Student: The target is a DUF397 domain-containing protein from Pseudonocardia: MPDAAVPAADRPAWRTSSHSAGGACVEVAPGPRGVLVRDSKDRGLGPMLQLDHTAWRELLAAAASRRTGAVGGLRIAQGVRRTLHAGAQVVTFWHVSMAGLTLHYTDAEWAAFALGVREGEFEFAPAV

The starting minibinder is: SLEKEIYELYSKLQKRMYKNKVSDELFEIAFDVVVEFRYGYRDKGDEEKMKKVIEILKKLYEKIQ

Here is the predicted structure of the unmutated complex.
Amino acid sequence: MPDAAVPAADRPAWRTSSHSAGGACVEVAPGPRGVLVRDSKDRGLGPMLQLDHTAWRELLAAAASRRTGAVGGLRIAQGVRRTLHAGAQVVTFWHVSMAGLTLHYTDAEWAAFALGVREGEFEFAPAV
Amino acid sequence: SLEKEIYELYSKLQKRMYKNKVSDELFEIAFDVVVEFRYGYRDKGDEEKMKKVIEILKKLYEKIQ
Repeated sequence: MPDAAVPAADRPAWRTSSHSAGGACVEVAPGPRGVLVRDSKDRGLGPMLQLDHTAWRELLAAAASRRTGAVGGLRIAQGVRRTLHAGAQVVTFWHVSMAGLTLHYTDAEWAAFALGVREGEFEFAPAV
Repeated sequence: SLEKEIYELYSKLQKRMYKNKVSDELFEIAFDVVVEFRYGYRDKGDEEKMKKVIEILKKLYEKIQ
């Protein structure tokens, strides 16, 4: 019964899009003052963004529209095309930055997240 | 592990790059190094290449004031 008394803030409820195949990459959870965002490919070892509610709403809107944007400290950008070393695969990346930390998602990974957003999979309790 | 060290170095590097407002070129160099780790060397278990990534990230970090 140790986990029954643990506040939600101590154990983030990480969620990924149901449209992500196998290794879901955009991973989000409610946090103390907004939403936490990380990359599940990092297995908990990589950067974790803390988005306030305004930034979270912009992230959702930008993802749903597949657009770039910047609001406050949040920045969403699309990088140039890359050829991945093994297999000569051409990939476009999305960069999601907050407070000096940047997450990098392939276009396919970002698209799966965007689909989940459009389907309402990331509607947490109203921030307001 | 080599994976953990890479993530720790990259997070530190990102924060230093942000505080020092480094050029887009430096950001792209660091990103290119990490993407090759993430989508290539890590999945293949290529420890030699992962050690090289660590060396590059350390050098980039030390060059930024």

All structures and binding outcomes here come from computed models of the complex, not from measurements.

The first design makes Y41F in the binder's second helix, where the tyrosine only grazes target H85. Might it be expected to bind more poorly?

Tutor: No, it should bind better, and it becomes the template, the design that later mutations build on. F41 has no lasting contact with the target, so the hydroxyl seems dispensable, but the contacts don't explain the gain.

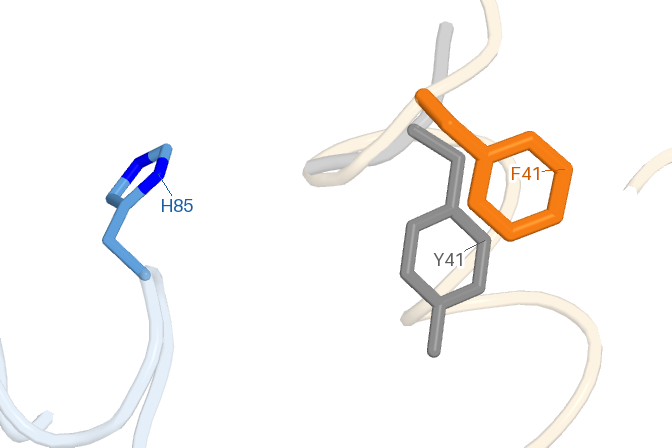
Y41F near target H85, with the old side chain in gray, the new one in orange and target residues in blue. The close-ups each come from a single predicted structure, whose polar contacts are dashed; only those that persist from model to model count as bonds in the text.

Student: G40, next door, makes no consistent contact with the target. Does G40E make this a weaker binder in the models?

Tutor: No, predicted binding is about the same, so the template stays. E40 rests against target L84 and hydrogen-bonds to the backbone of H85. However, binder R42 loses its salt bridge to target D42, which may cancel the benefit.

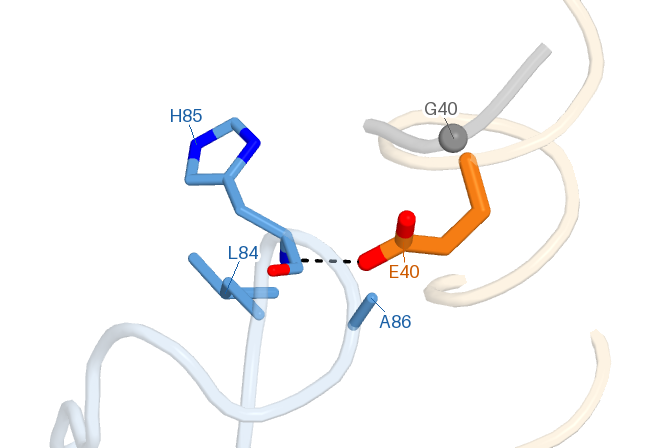
G40E with target L84, H85 and A86.

Student: In the first helix, S11 just brushes target P47 and L101. Is S11I a predicted improvement or a regression?

Tutor: An improvement, and it is carried forward. I11 nestles against target G46 and P47. A larger, nonpolar side chain probably covers this loop better than a small, polar serine can.

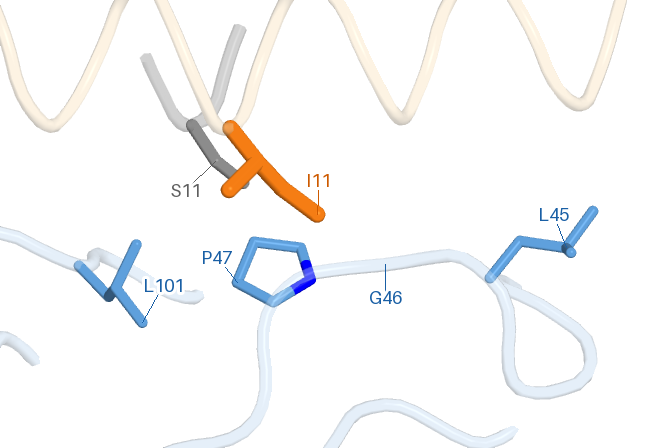
S11I with target L45, G46, P47 and L101.

Student: The next design pairs Y18F with G40E. Binder Y18 lies against target A99 and G100, while G40 has no regular partner. What is the expected effect on binding?

Tutor: Improvement. Both mutations join the template. F18 covers the same nonpolar stretch of target loop, and E40 hydrogen-bonds to the backbone of target H85. G40E alone made little difference on an earlier template, but Y18F is never tried alone, so the credit goes to the pair.

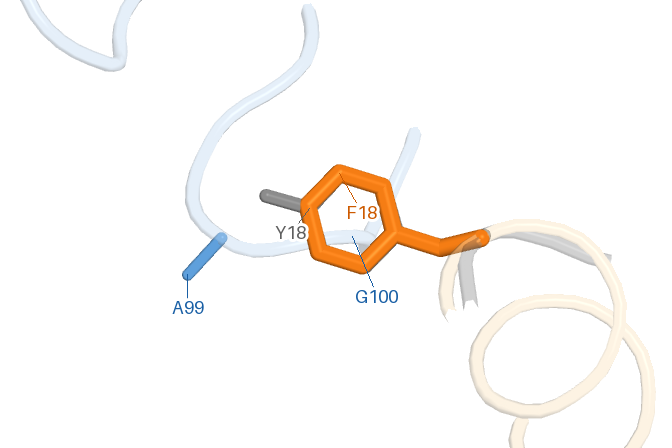
Y18F with target A99 and G100.

Student: Binder R42 hydrogen-bonds to the backbone of target K41 and leans on target R43, despite their like charges. Might R42D be expected to bind more poorly?

Tutor: Yes, poorer binding is expected, and the template stays. The new aspartate loses steady contact with the target. It removes the like-charge pairing, but is probably too short to reach across, and it cannot donate arginine's hydrogen bond.

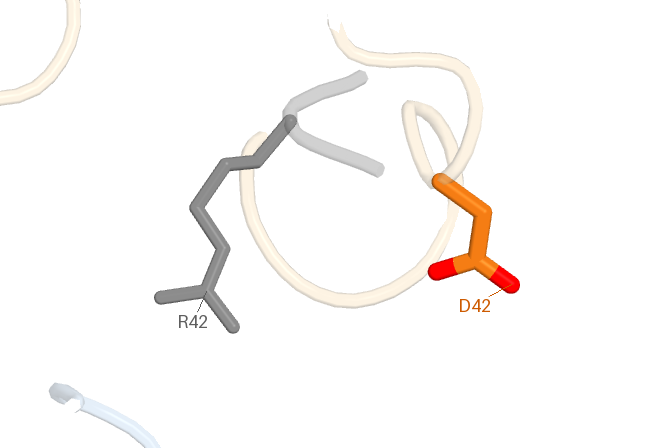
R42D, with the old binder laid onto the new pose and no target residue close enough to be drawn.

Student: Binder Y7 hydrogen-bonds to target D42 and sits against D42, L45 and G46. Does Y7F weaken predicted binding?

Tutor: Yes, it comes out weaker, so we keep tyrosine. F7 touches the same residues but has no hydroxyl to offer the target's aspartate. That hydrogen bond appears to matter even when the ring stays in place.

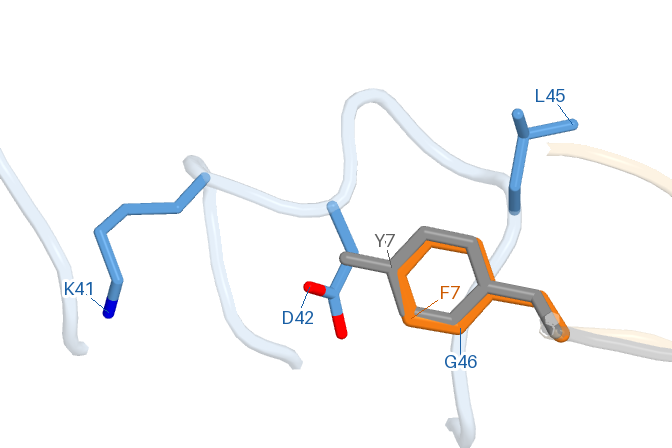
Y7F with target K41, D42, L45 and G46.

Student: What about Y7V, replacing that same tyrosine against target D42, L45 and G46? Is it modelled as an improvement or a regression?

Tutor: A regression, and it is dropped. V7 reaches only target L45, giving up both the hydrogen bond and much of the ring's coverage. Both replacements suggest that this site wants a long side chain with a hydrogen-bond donor at its tip.

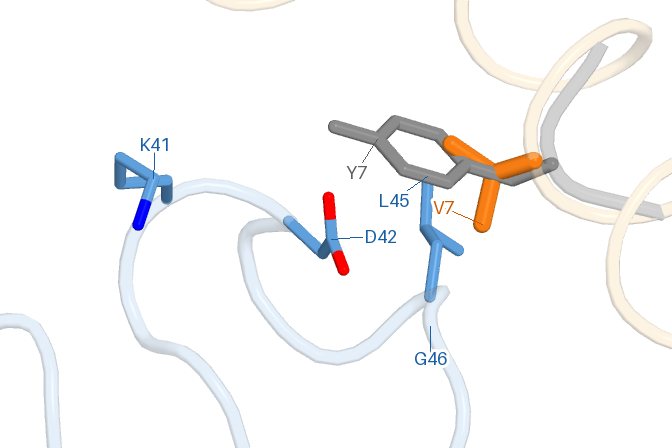
Y7V with target K41, D42, L45 and G46.

Student: Now E3D comes with Q14Y. Binder E3 forms a salt bridge with target R43 and touches L45. Binder Q14 lies along target L101 and T102, hydrogen-bonding to the T102 backbone. What is the predicted consequence?

Tutor: Decline. It is a large one, and neither mutation is kept. The shorter D3 loses the salt bridge and hardly reaches target L45, while Y14 touches T102 without the backbone hydrogen bond. Either loss could be responsible, or both.

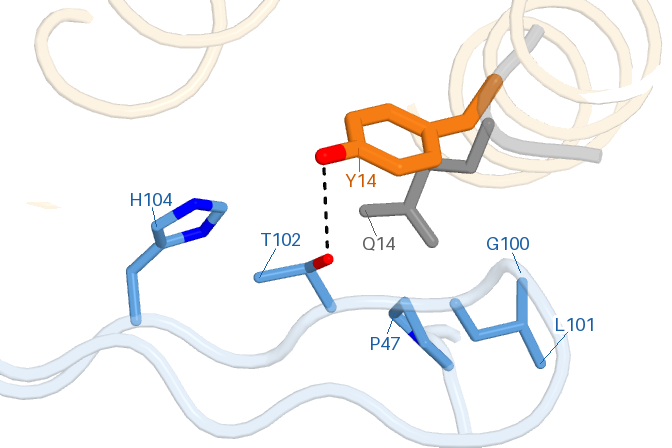
Q14Y with target P47, G100, L101, T102 and H104.

Student: Binder Y10 hydrogen-bonds to target H104. Might Y10S be expected to bind more poorly?

Tutor: Yes, far poorer binding is expected, so Y10 stays. S10 makes no stable contact, and binder Q14 also fits less closely against target T102. Serine has a hydroxyl too, but presumably cannot deliver it to the histidine without the ring's length.

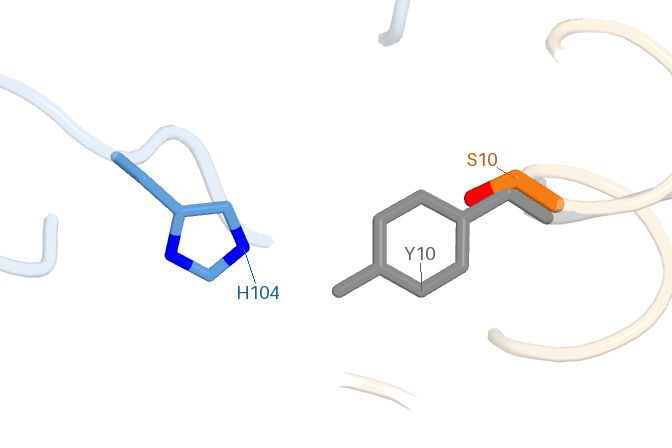
Y10S with target H104.

Student: Next are Q14W and V35F together. Q14 touches target L101 and T102 and bonds to the T102 backbone, and V35, in the second helix, meets target F93. Do they make a weaker binder in the predictions?

Tutor: Yes, weaker, and the template is unchanged. W14 spreads over target L101, T102 and H104, with a hydrogen bond to T102 but no longer to its backbone. F35 reaches target R82, L84 and F93. Meanwhile, binder Y10 loses its bond to target H104, and binder F27 and F31 leave target H95. The added bulk may disturb the neighbors, though neither mutation can be singled out.

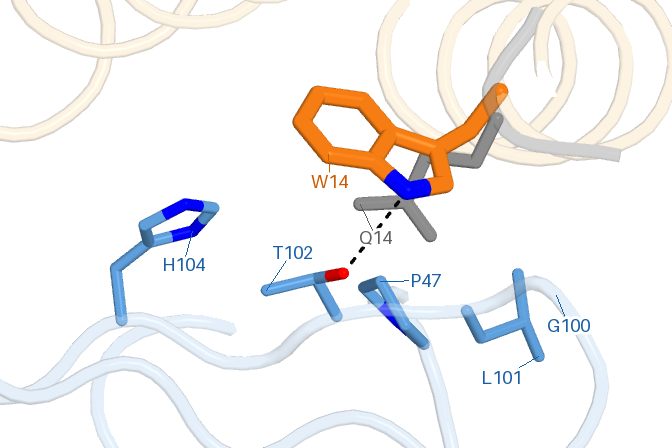
Q14W with target P47, G100, L101, T102 and H104.

Student: R42K replaces the binder arginine that bonds to target K41's backbone and rests on target R43. Is that a computed improvement or a regression?

Tutor: A regression, so arginine stays. K42 keeps the backbone bond and the like-charge pairing, but no longer lies against target R43, and binder D43 loses its salt bridge to that residue. Since lysine and aspartate both fall short, arginine's flat guanidinium group may matter beyond its charge.

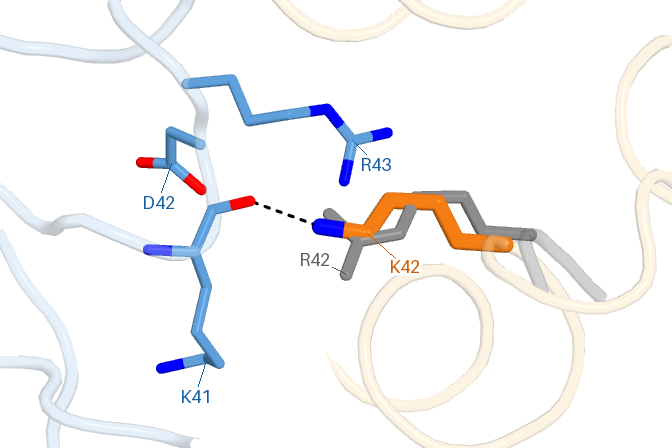
R42K with target K41, D42 and R43.

Student: Binder E40 hydrogen-bonds to the backbone of target H85. What is E40T predicted to do to binding?

Tutor: Decline. E40 remains in the template. T40 only skims target H85 and makes no hydrogen bond, probably because it is too short. Threonine is also less comfortable in a helix than glutamate.

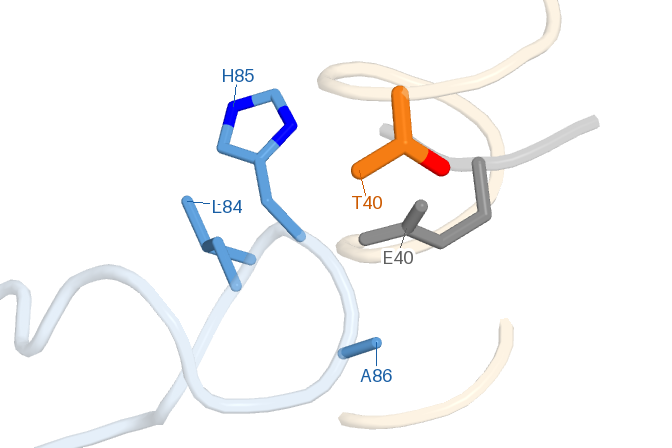
E40T with target L84, H85 and A86.

Student: And E40Y, in place of the same glutamate bonded to target H85's backbone? Might it be expected to bind more poorly?

Tutor: Yes, it should bind less well, and it is set aside. Y40 lies against target H85 without the hydrogen bond, and binder contacts with target H95 and H104 are lost farther away. Glutamate seems to suit this loop better than either replacement, but that bond may not be the whole reason, since glycine earlier did about as well without it.

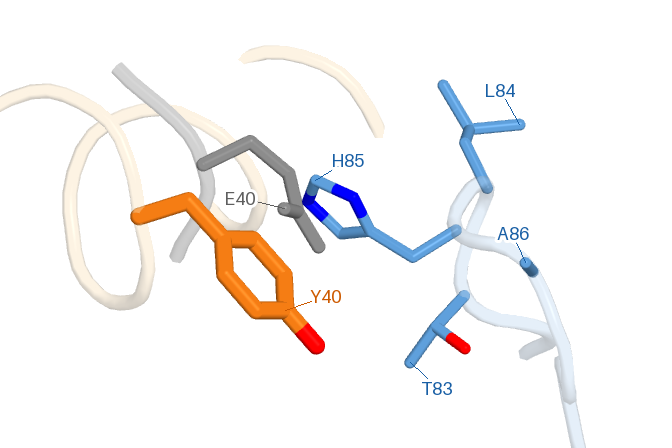
E40Y with target T83, L84, H85 and A86.

Student: V34, in the second helix, has no persistent contact with the target. Does V34F weaken predicted binding?

Tutor: No, it strengthens it, and this design becomes the template. F34 reaches target H104, which binder Y10 and F31 also contact. The ring probably fills space that valine could not, adding an aromatic partner for the histidine while the other contacts hold.

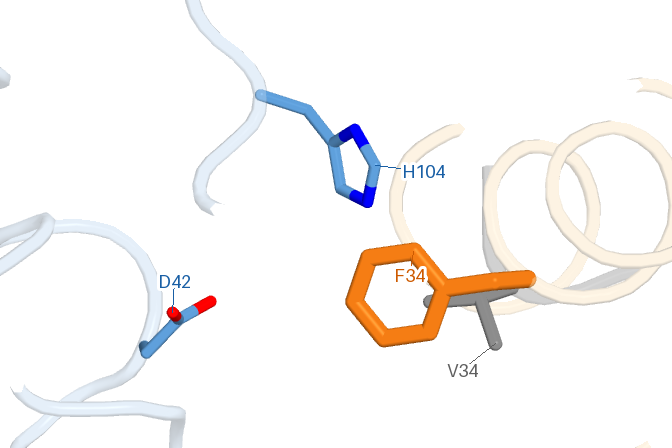
V34F with target D42 and H104.

Student: Q14I now comes with D32Q. Binder Q14 touches target T102 and bonds to its backbone, and binder D32 forms a salt bridge with target R82. Is the pair a predicted improvement or a regression?

Tutor: A large regression, and both are discarded. I14 touches target L101, but its side chain cannot hydrogen-bond. Q32 makes only a neutral hydrogen bond to target R82, and binder F27 and E28 lose their hold on target H95. Weakening these polar anchors is a plausible cause, though their shares can't be separated.

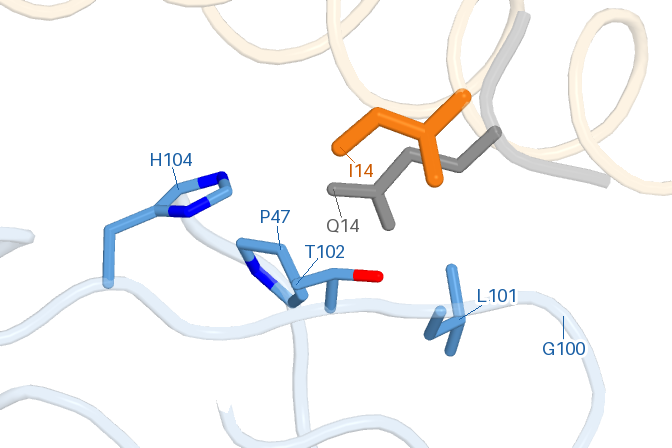
Q14I with target P47, G100, L101, T102 and H104.

Student: Binder K15, in the first helix, lies against target L101. What is the expected effect of K15Y?

Tutor: None. It performs about on par, so the template keeps lysine. Y15 touches target G100 as well as L101, but lysine's long carbon chain may already cover this spot adequately.

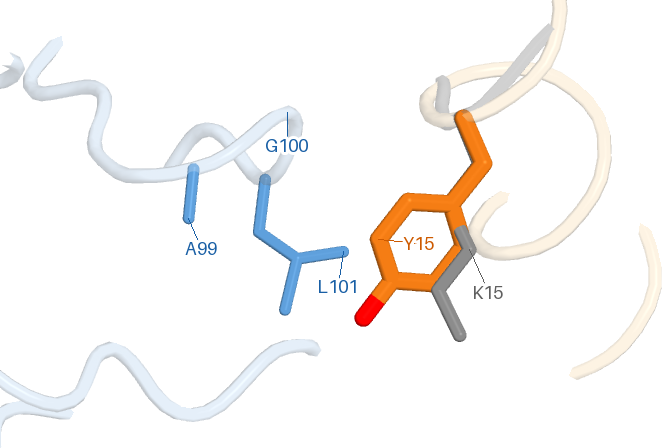
K15Y with target A99, G100 and L101.

Student: Which design is best overall?

Tutor: The one combining S11I, Y18F, V34F, G40E and Y41F. It is predicted to bind far better than the starting design, with a confidently modelled interface.

Its sequence is: SLEKEIYELYIKLQKRMFKNKVSDELFEIAFDVFVEFRYEFRDKGDEEKMKKVIEILKKLYEKIQ

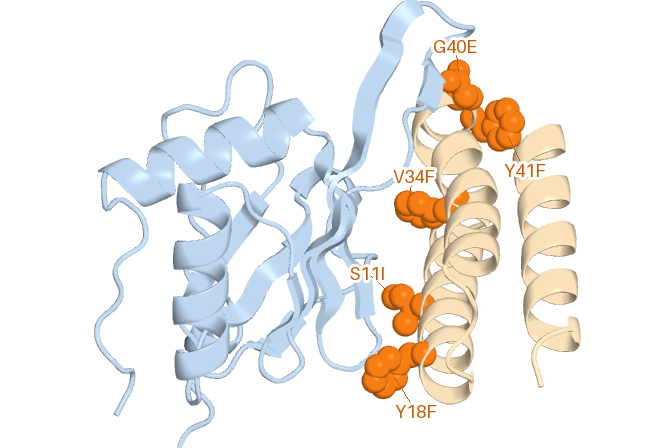
The final complex, with the target in pale blue, the binder in pale orange and the side chains that differ from the start as orange spheres.

Student: So what does this target want from a binder?

Tutor: The predictions favor nonpolar coverage around well-placed polar anchors. In the first helix, they favor tyrosines at binder positions 7 and 10, reaching target D42 and H104, and isoleucine at 11 against the target's G46 and P47. Binder E3 and Q14, which hold target R43 and the T102 backbone, look worth preserving, though they were only changed alongside other residues. Position 15 accepts lysine or tyrosine, and F18 covers target G100.

In the second helix, the models favor phenylalanine at 34 against target H104, glutamate at 40 by the H85 backbone, and arginine at 42 by the K41 backbone. F41 is also preferred, for no clear reason. Binder F27, F31, V35 and Y39 cover the target's strands around F93 and H95, while the acidic E28 and D32 pair with target R82, though none of these was changed alone.

The predictions argue against shortening the anchors, removing Y7's hydroxyl, or trading hydrogen bonds and salt bridges for bulk. Larger side chains fare best where they reach uncovered target surface and leave the existing anchors in place.